# Editing a nanobody against a DUF2059 domain-containing protein

Target, a DUF2059 domain-containing protein from Bacteria candidate phyla: MDIDYSKIEAELVEELALAGLPQPKREELLGKMLEALLKRIFMDTMERLGEKGMTEYESLIETEPSEAAVGKFLEEHIPNYGAFVQDIVDQFKKDIKAVAA

Starting nanobody, numbered sequentially along the chain: DVQLVESGGGLVQAGGSLGLSCAASGTIPRINILGWYRQAPGKQREMVATSVTNYTTRYADSAKGRFTISRDNAKNTVYLQMNSLKPEDTAVYYCNYLYLKKSHYLFEYWGQGTQVTVSS

The predicted pose of the binder on its target:
């Protein structure tokens, strides 16, 4: 299951009515939201890996691994990792809608 | 695959300037965080500046007003312009790249580091 990252920005603009803002302000808010999203995915991934998994992840990263090796590690430790990340993205969108309402 | 090549470090006197670059080989995914971190001897690695996708930047308090992060998307390169350097800026500077990719969702790269030494 692939994530469609190309539409995340469009959905954030639509959900929060950012199109009416001056471009510098719109870009600032998008950047903050995308940063929060990426950090949330990273933190939730580390939490799901647990202490042992985090240690193994850190050791893997130090070897300067290929993208394929990182993907394999994540899928092996978190089966169906794409769905895991999609759930985080969906919850993130719900959270920002609730605050904006 | 993405590989990071850092350059631009060296020795500079206090008050001077230095420009660092970090060139990424390969395709940079649309949603990413590119950043500069540093580690002084005996200290933990700390964030200096980050650039989120192409929208916003953040700076450590110690870097604000003196350092500027920027990108050249055509060259897949991120820069750190460091002005008004102080001896306490002496450290190994690392570039870092956190991104999501369709088939390899969460990924983090670190450069090998470049030494910056600021003499008083």

All structures and binding effects described here were computed, and none was measured at the bench.

## L106M

L106M, in the binder's CDR3, was predicted to bind worse than the starting design. L106 had packed against target F42 and Y81, whereas the methionine design could not be placed reliably. A branched side chain may suit this aromatic surface better than a flexible one.

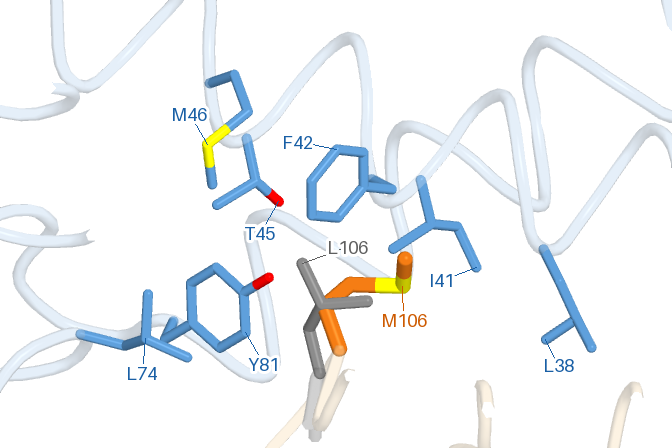
L106M near target F42 and Y81, with the old side chain gray, the new one orange and target residues blue. In every panel, a dashed line is a polar contact in that particular model; the discussion ignores those that don't recur across predictions.

## I31M

The CDR1 edit I31M was predicted to be harmful. I31 had rested on a hydrophobic patch formed by target Y5, I8, L34 and L38. Methionine is also hydrophobic, and without a dependable model of the complex the cause remained unclear.

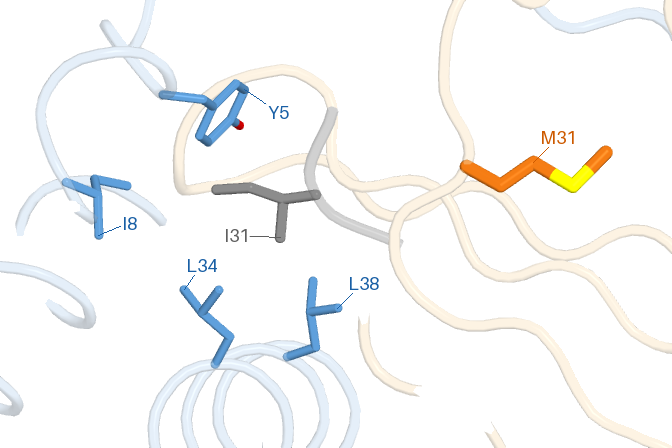
I31M, overlaid on the earlier pose, with target Y5, I8, L34 and L38.

## L100G, Y105R and Y109S

With L100G, Y105R and Y109S together in CDR3, the modelled interface deteriorated. L100 had packed on target Y5, L38 and I41, Y105 had met target Y81, and Y109 had only grazed the surface. No convincing pose emerged. Lost hydrophobic packing was a plausible cause, but no single edit could be blamed.

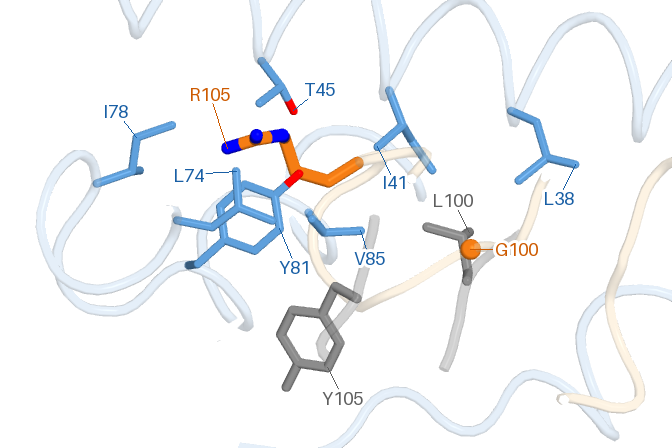
Y105R and L100G, overlaid on the earlier pose, near target L38, I41, L74 and Y81.

## V52D

V52D, in CDR2, was predicted to be deleterious. Valine had lain against target G31, L34 and E35. The new binding mode was uncertain, but aspartate probably traded nonpolar packing for repulsion from target E35.

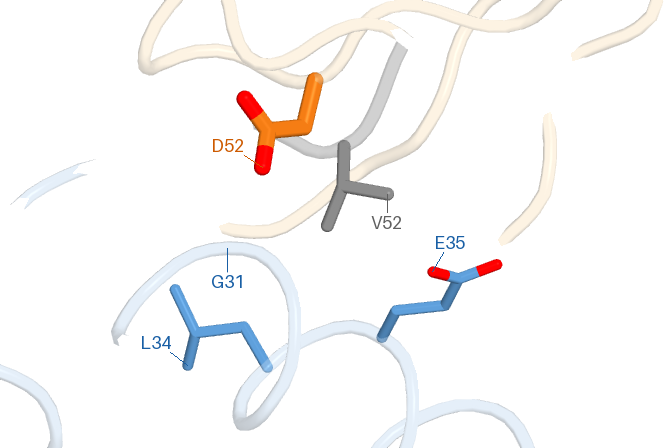
V52D, overlaid on the earlier pose, with target G31, L34 and E35.

## N32W, T53R and F107V

Combining N32W, T53R and F107V, one in each CDR, gave a design predicted to bind worse, with no reliable placement. N32 and T53 had made little or no contact, while F107 had packed on target E67 and V70. Either lost packing or added bulk could have been responsible.

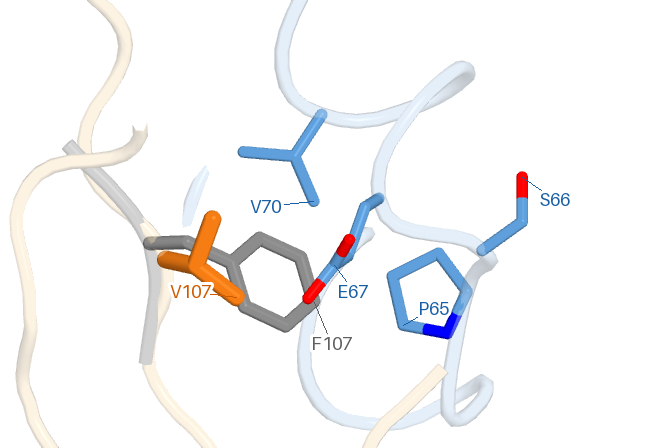
F107V beside target P65, S66, E67 and V70.

## Y105I

Y105I, in CDR3, was predicted to be harmful. The tyrosine had packed against target Y81, and its replacement left the pose unresolved. This suggested that hydrophobicity alone could not stand in for the ring and its hydroxyl.

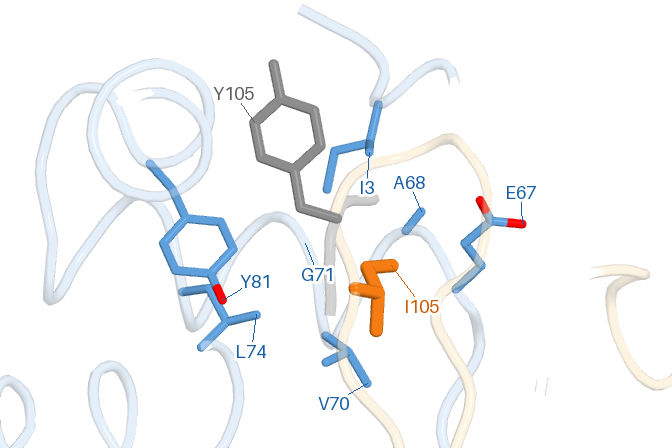
Y105I near target G71, L74 and Y81.

## Y55K

The modelled interface deteriorated with Y55K in CDR2, and the starting design remained the best so far. Y55 had hydrogen bonded to target E9 while packing on target E9, E27, L30, G31 and L34. Lysine gave no trustworthy pose despite the nearby acids, perhaps because it lacked the ring's broad face.

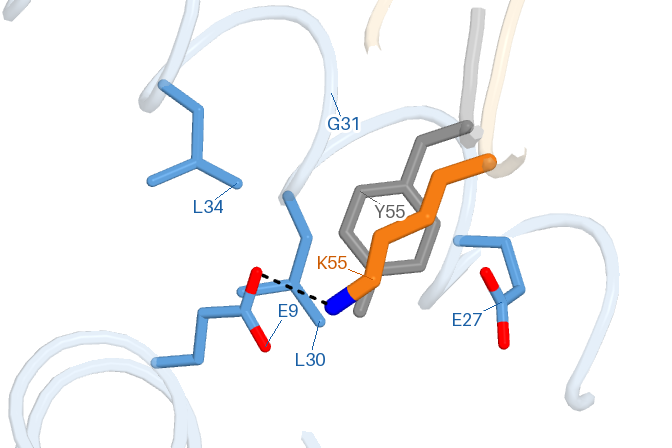
Y55K with target E9, E27, L30, G31 and L34.

## H104L, L106I and E108L

The CDR3 edits H104L, L106I and E108L were together predicted to bind far better, and all were carried forward. H104 had made no lasting contact, but L104 packed on target G82 and V85. I106 kept target F42 and exchanged target Y81 for I41 and T45. L108 settled on target F42, which E108 had only brushed.

Elsewhere, binder P29 gained target Y5, while binder R58 and L100 lost packing on target E35 and L38, respectively. Better coverage of nonpolar surface probably drove the gain, although each edit's share was unknown.

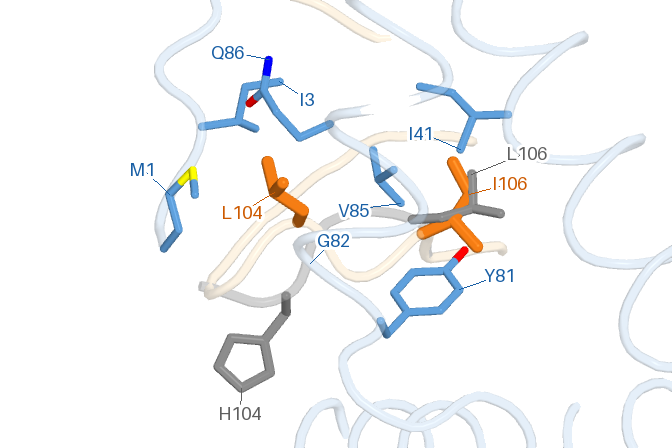
H104L and L106I, with the old binder overlaid on the new pose, near target I41, Y81, G82 and V85.

## N32Y

N32Y, in CDR1, was predicted to bind worse than the best design so far. Asparagine had skimmed target L38, and tyrosine found no stable partner. Binder L100 regained target L38, but binder P29 lost target Y5 and binder V52 lost target G31. The ring may have disturbed its neighbors while contributing nothing itself.

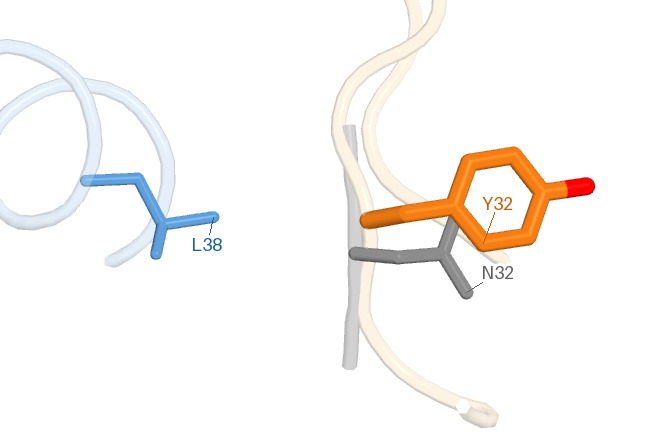
N32Y beside target L38.

## L104F, Y105G and L108E

With L104F, Y105G and L108E in CDR3, the modelled interface deteriorated sharply. Position 104 moved from target G82 and V85 to target E67 and A68. Y105 had packed on target G71, L74, E75 and Y81 and hydrogen bonded to E75, whereas glycine scarcely reached the surface. E108 still met target F42, but put a charge against its ring.

Binder K102 gained target Y5, while binder P29 and I31 each lost a contact. The loop seemed to have rearranged, leaving individual effects inseparable.

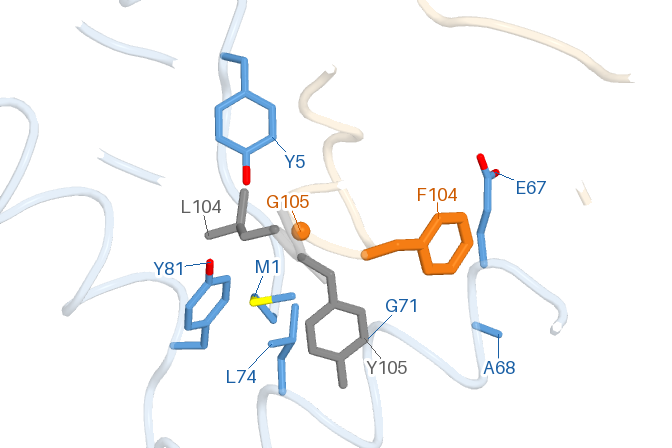
L104F and Y105G, with the old binder overlaid on the new pose, near target E67, A68, L74 and Y81.

## L100R

L100R, in CDR3, was predicted to be strongly deleterious. Leucine had packed on target Y5 and I41, with a backbone hydrogen bond to Y5. The arginine design had no credible pose, probably because this hydrophobic site accommodated a long, charged side chain poorly.

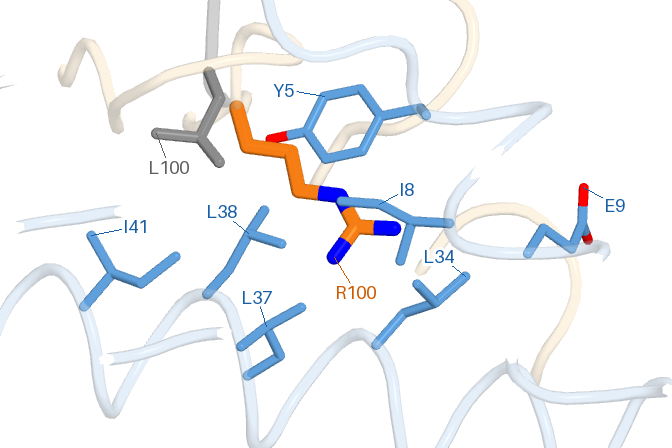
L100R, overlaid on the earlier pose, near target Y5, L38 and I41.

## I31V

The CDR1 edit I31V was predicted to be highly beneficial and joined the best design so far. Valine kept isoleucine's packing on target Y5 and L34 but lost target E9. Binder L100 recovered target L38 and binder L104 reached target D2, while binder P29 lost target Y5. The loops may have settled differently, but these modest changes did not explain so large a gain.

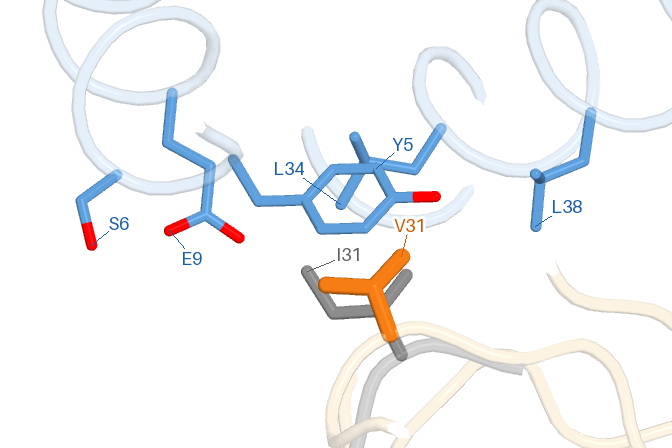
I31V with target Y5, E9, L34 and L38.

## V52G

V52G, in CDR2, was predicted to bind far worse. Valine had packed on target G31 and E35, whereas glycine only grazed E35. Although binder N54 gained a hydrogen bond to the target E27 backbone, binder Y55 lost its bond to target E9 and its packing on E9 and E27. Valine therefore seemed to help position that tyrosine.

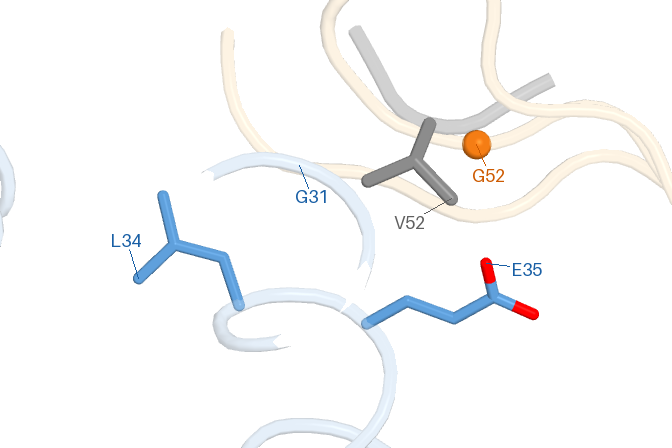
V52G beside target G31, L34 and E35.

## I33L, Y55H and Y109S

Together, I33L, Y55H and Y109S, one in each CDR, were predicted to be harmful. L33 kept target E35 and K39 but lost L38. Of the tyrosine's partners, H55 retained only target E27. S109 gave up packing on target P65 and E67 and hydrogen bonds to their backbones. Binder Y99 also lost its bond to target E67, while the binder I106 backbone gained one to target Y57. Any of the losses could have mattered.

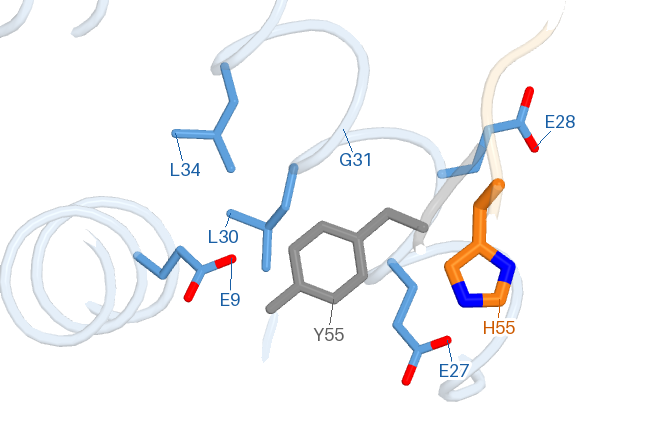
Y55H with target E9, E27, L30, G31 and L34.

## Y55W, L104E and F107W

Y55W in CDR2, with L104E and F107W in CDR3, was predicted to bind much worse and left the pose undetermined. Y55 had bonded to target E9, F107 had packed on target E67 and V70, and L104 had packed on target D2, I3, G82 and V85. Glutamate near target D2 may have been repelled, or the larger rings may have fitted poorly.

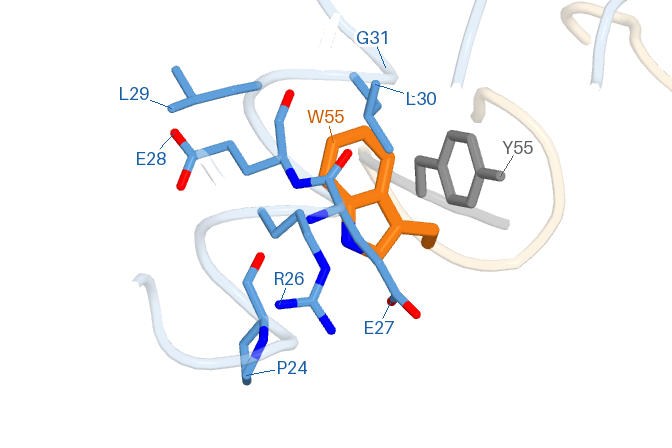
Y55W, overlaid on the earlier pose, near target E27, L30 and G31.

## R30Y, T56A and F107P

The modelled interface deteriorated greatly with R30Y, T56A and F107P, again one in each CDR. R30 had formed a salt bridge with target E9, T56 had packed on target E28 and G31, and F107 on target E67 and V70. No reliable complex was obtained. The lost charge pair, reduced packing and proline's backbone constraint were all possible causes.

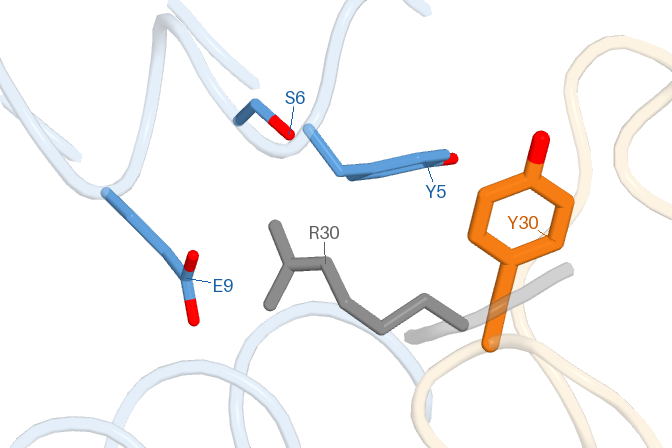
R30Y beside target Y5, S6 and E9.

## Y105R

On its own, Y105R in CDR3 was predicted to be very harmful. Arginine kept only target G71, losing tyrosine's packing on target L74, E75 and Y81 and its hydrogen bond to E75. New hydrogen bonds from binder Q3 and L100 came alongside lost contacts at binder L100 and Y109. A positive charge near target E75 was apparently a poor substitute for the phenol ring.

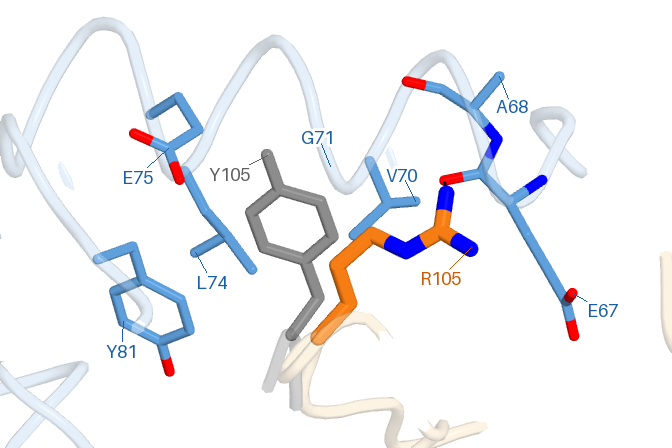
Y105R with target G71, L74, E75 and Y81.

## V31W

V31W, in CDR1, was predicted to bind better and was kept. Valine had packed on target Y5 and L34. Tryptophan added target I3, I8, E9, L37 and L38, plus a hydrogen bond to E9. Binder P29 and R30 gained packing on target Y5, and R30 bonded to target S6, while binder L100, L104 and I106 each lost a contact. The indole probably suited a hydrophobic patch with an acidic edge. Since valine had also been predicted to help and methionine to hurt, size alone did not explain this position.

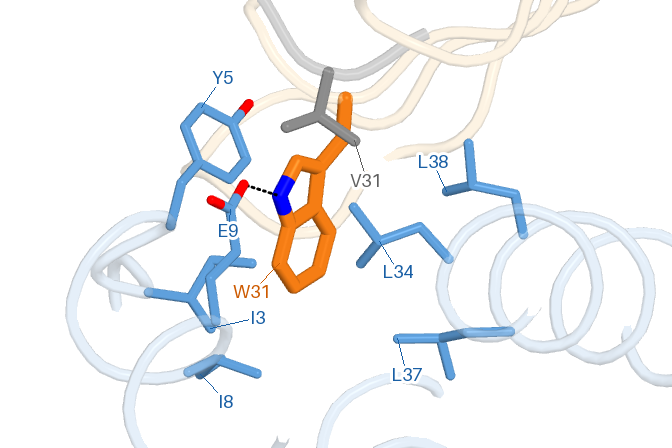
V31W with target I3, Y5, I8, E9, L34, L37 and L38.

## What the target wants from a binder

The best design overall carried I31W, H104L, L106I and E108L. It had a confidently modelled interface and was predicted to bind far better than the start.

Final sequence: DVQLVESGGGLVQAGGSLGLSCAASGTIPRWNILGWYRQAPGKQREMVATSVTNYTTRYADSAKGRFTISRDNAKNTVYLQMNSLKPEDTAVYYCNYLYLKKSLYIFLYWGQGTQVTVSS

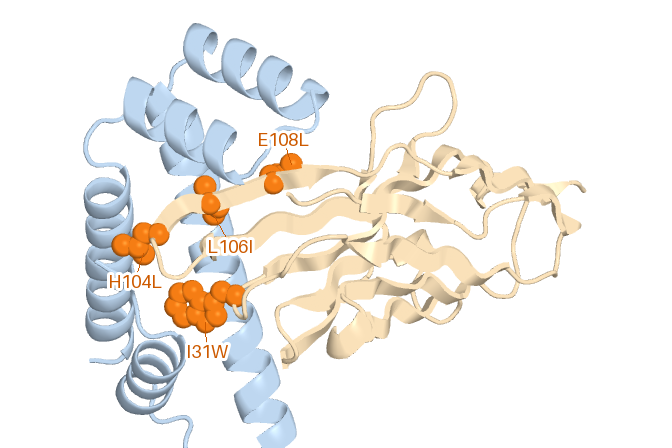
The final complex, with the target pale blue, the binder pale orange and side chains that differ from the start as orange spheres.

The predictions favored nonpolar coverage of the target's helices, with hydrogen bonds to neighboring acids. Binder position 31 did best as tryptophan, covering the patch around target Y5, I8, L34 and L38. Binder Y55 and Y105 each combined ring packing with a bond to a glutamate, target E9 and E75 respectively. Small, nonpolar V52 suited the surface at target G31, and L100 suited target L38 and I41. Aliphatic residues at binder positions 104, 106 and 108 were favored as a group, covering target V85, I41 and F42. Binder R30, F107 and Y109 also contacted the target, but were only ever edited in combinations.

The predictions disfavored aspartate or glycine at binder position 52, arginine at 100, methionine at 31 or 106, and tyrosine at 32. Every design that replaced Y55 or Y105 was predicted to bind worse, even when the replacement offered a positive charge to the nearby acids.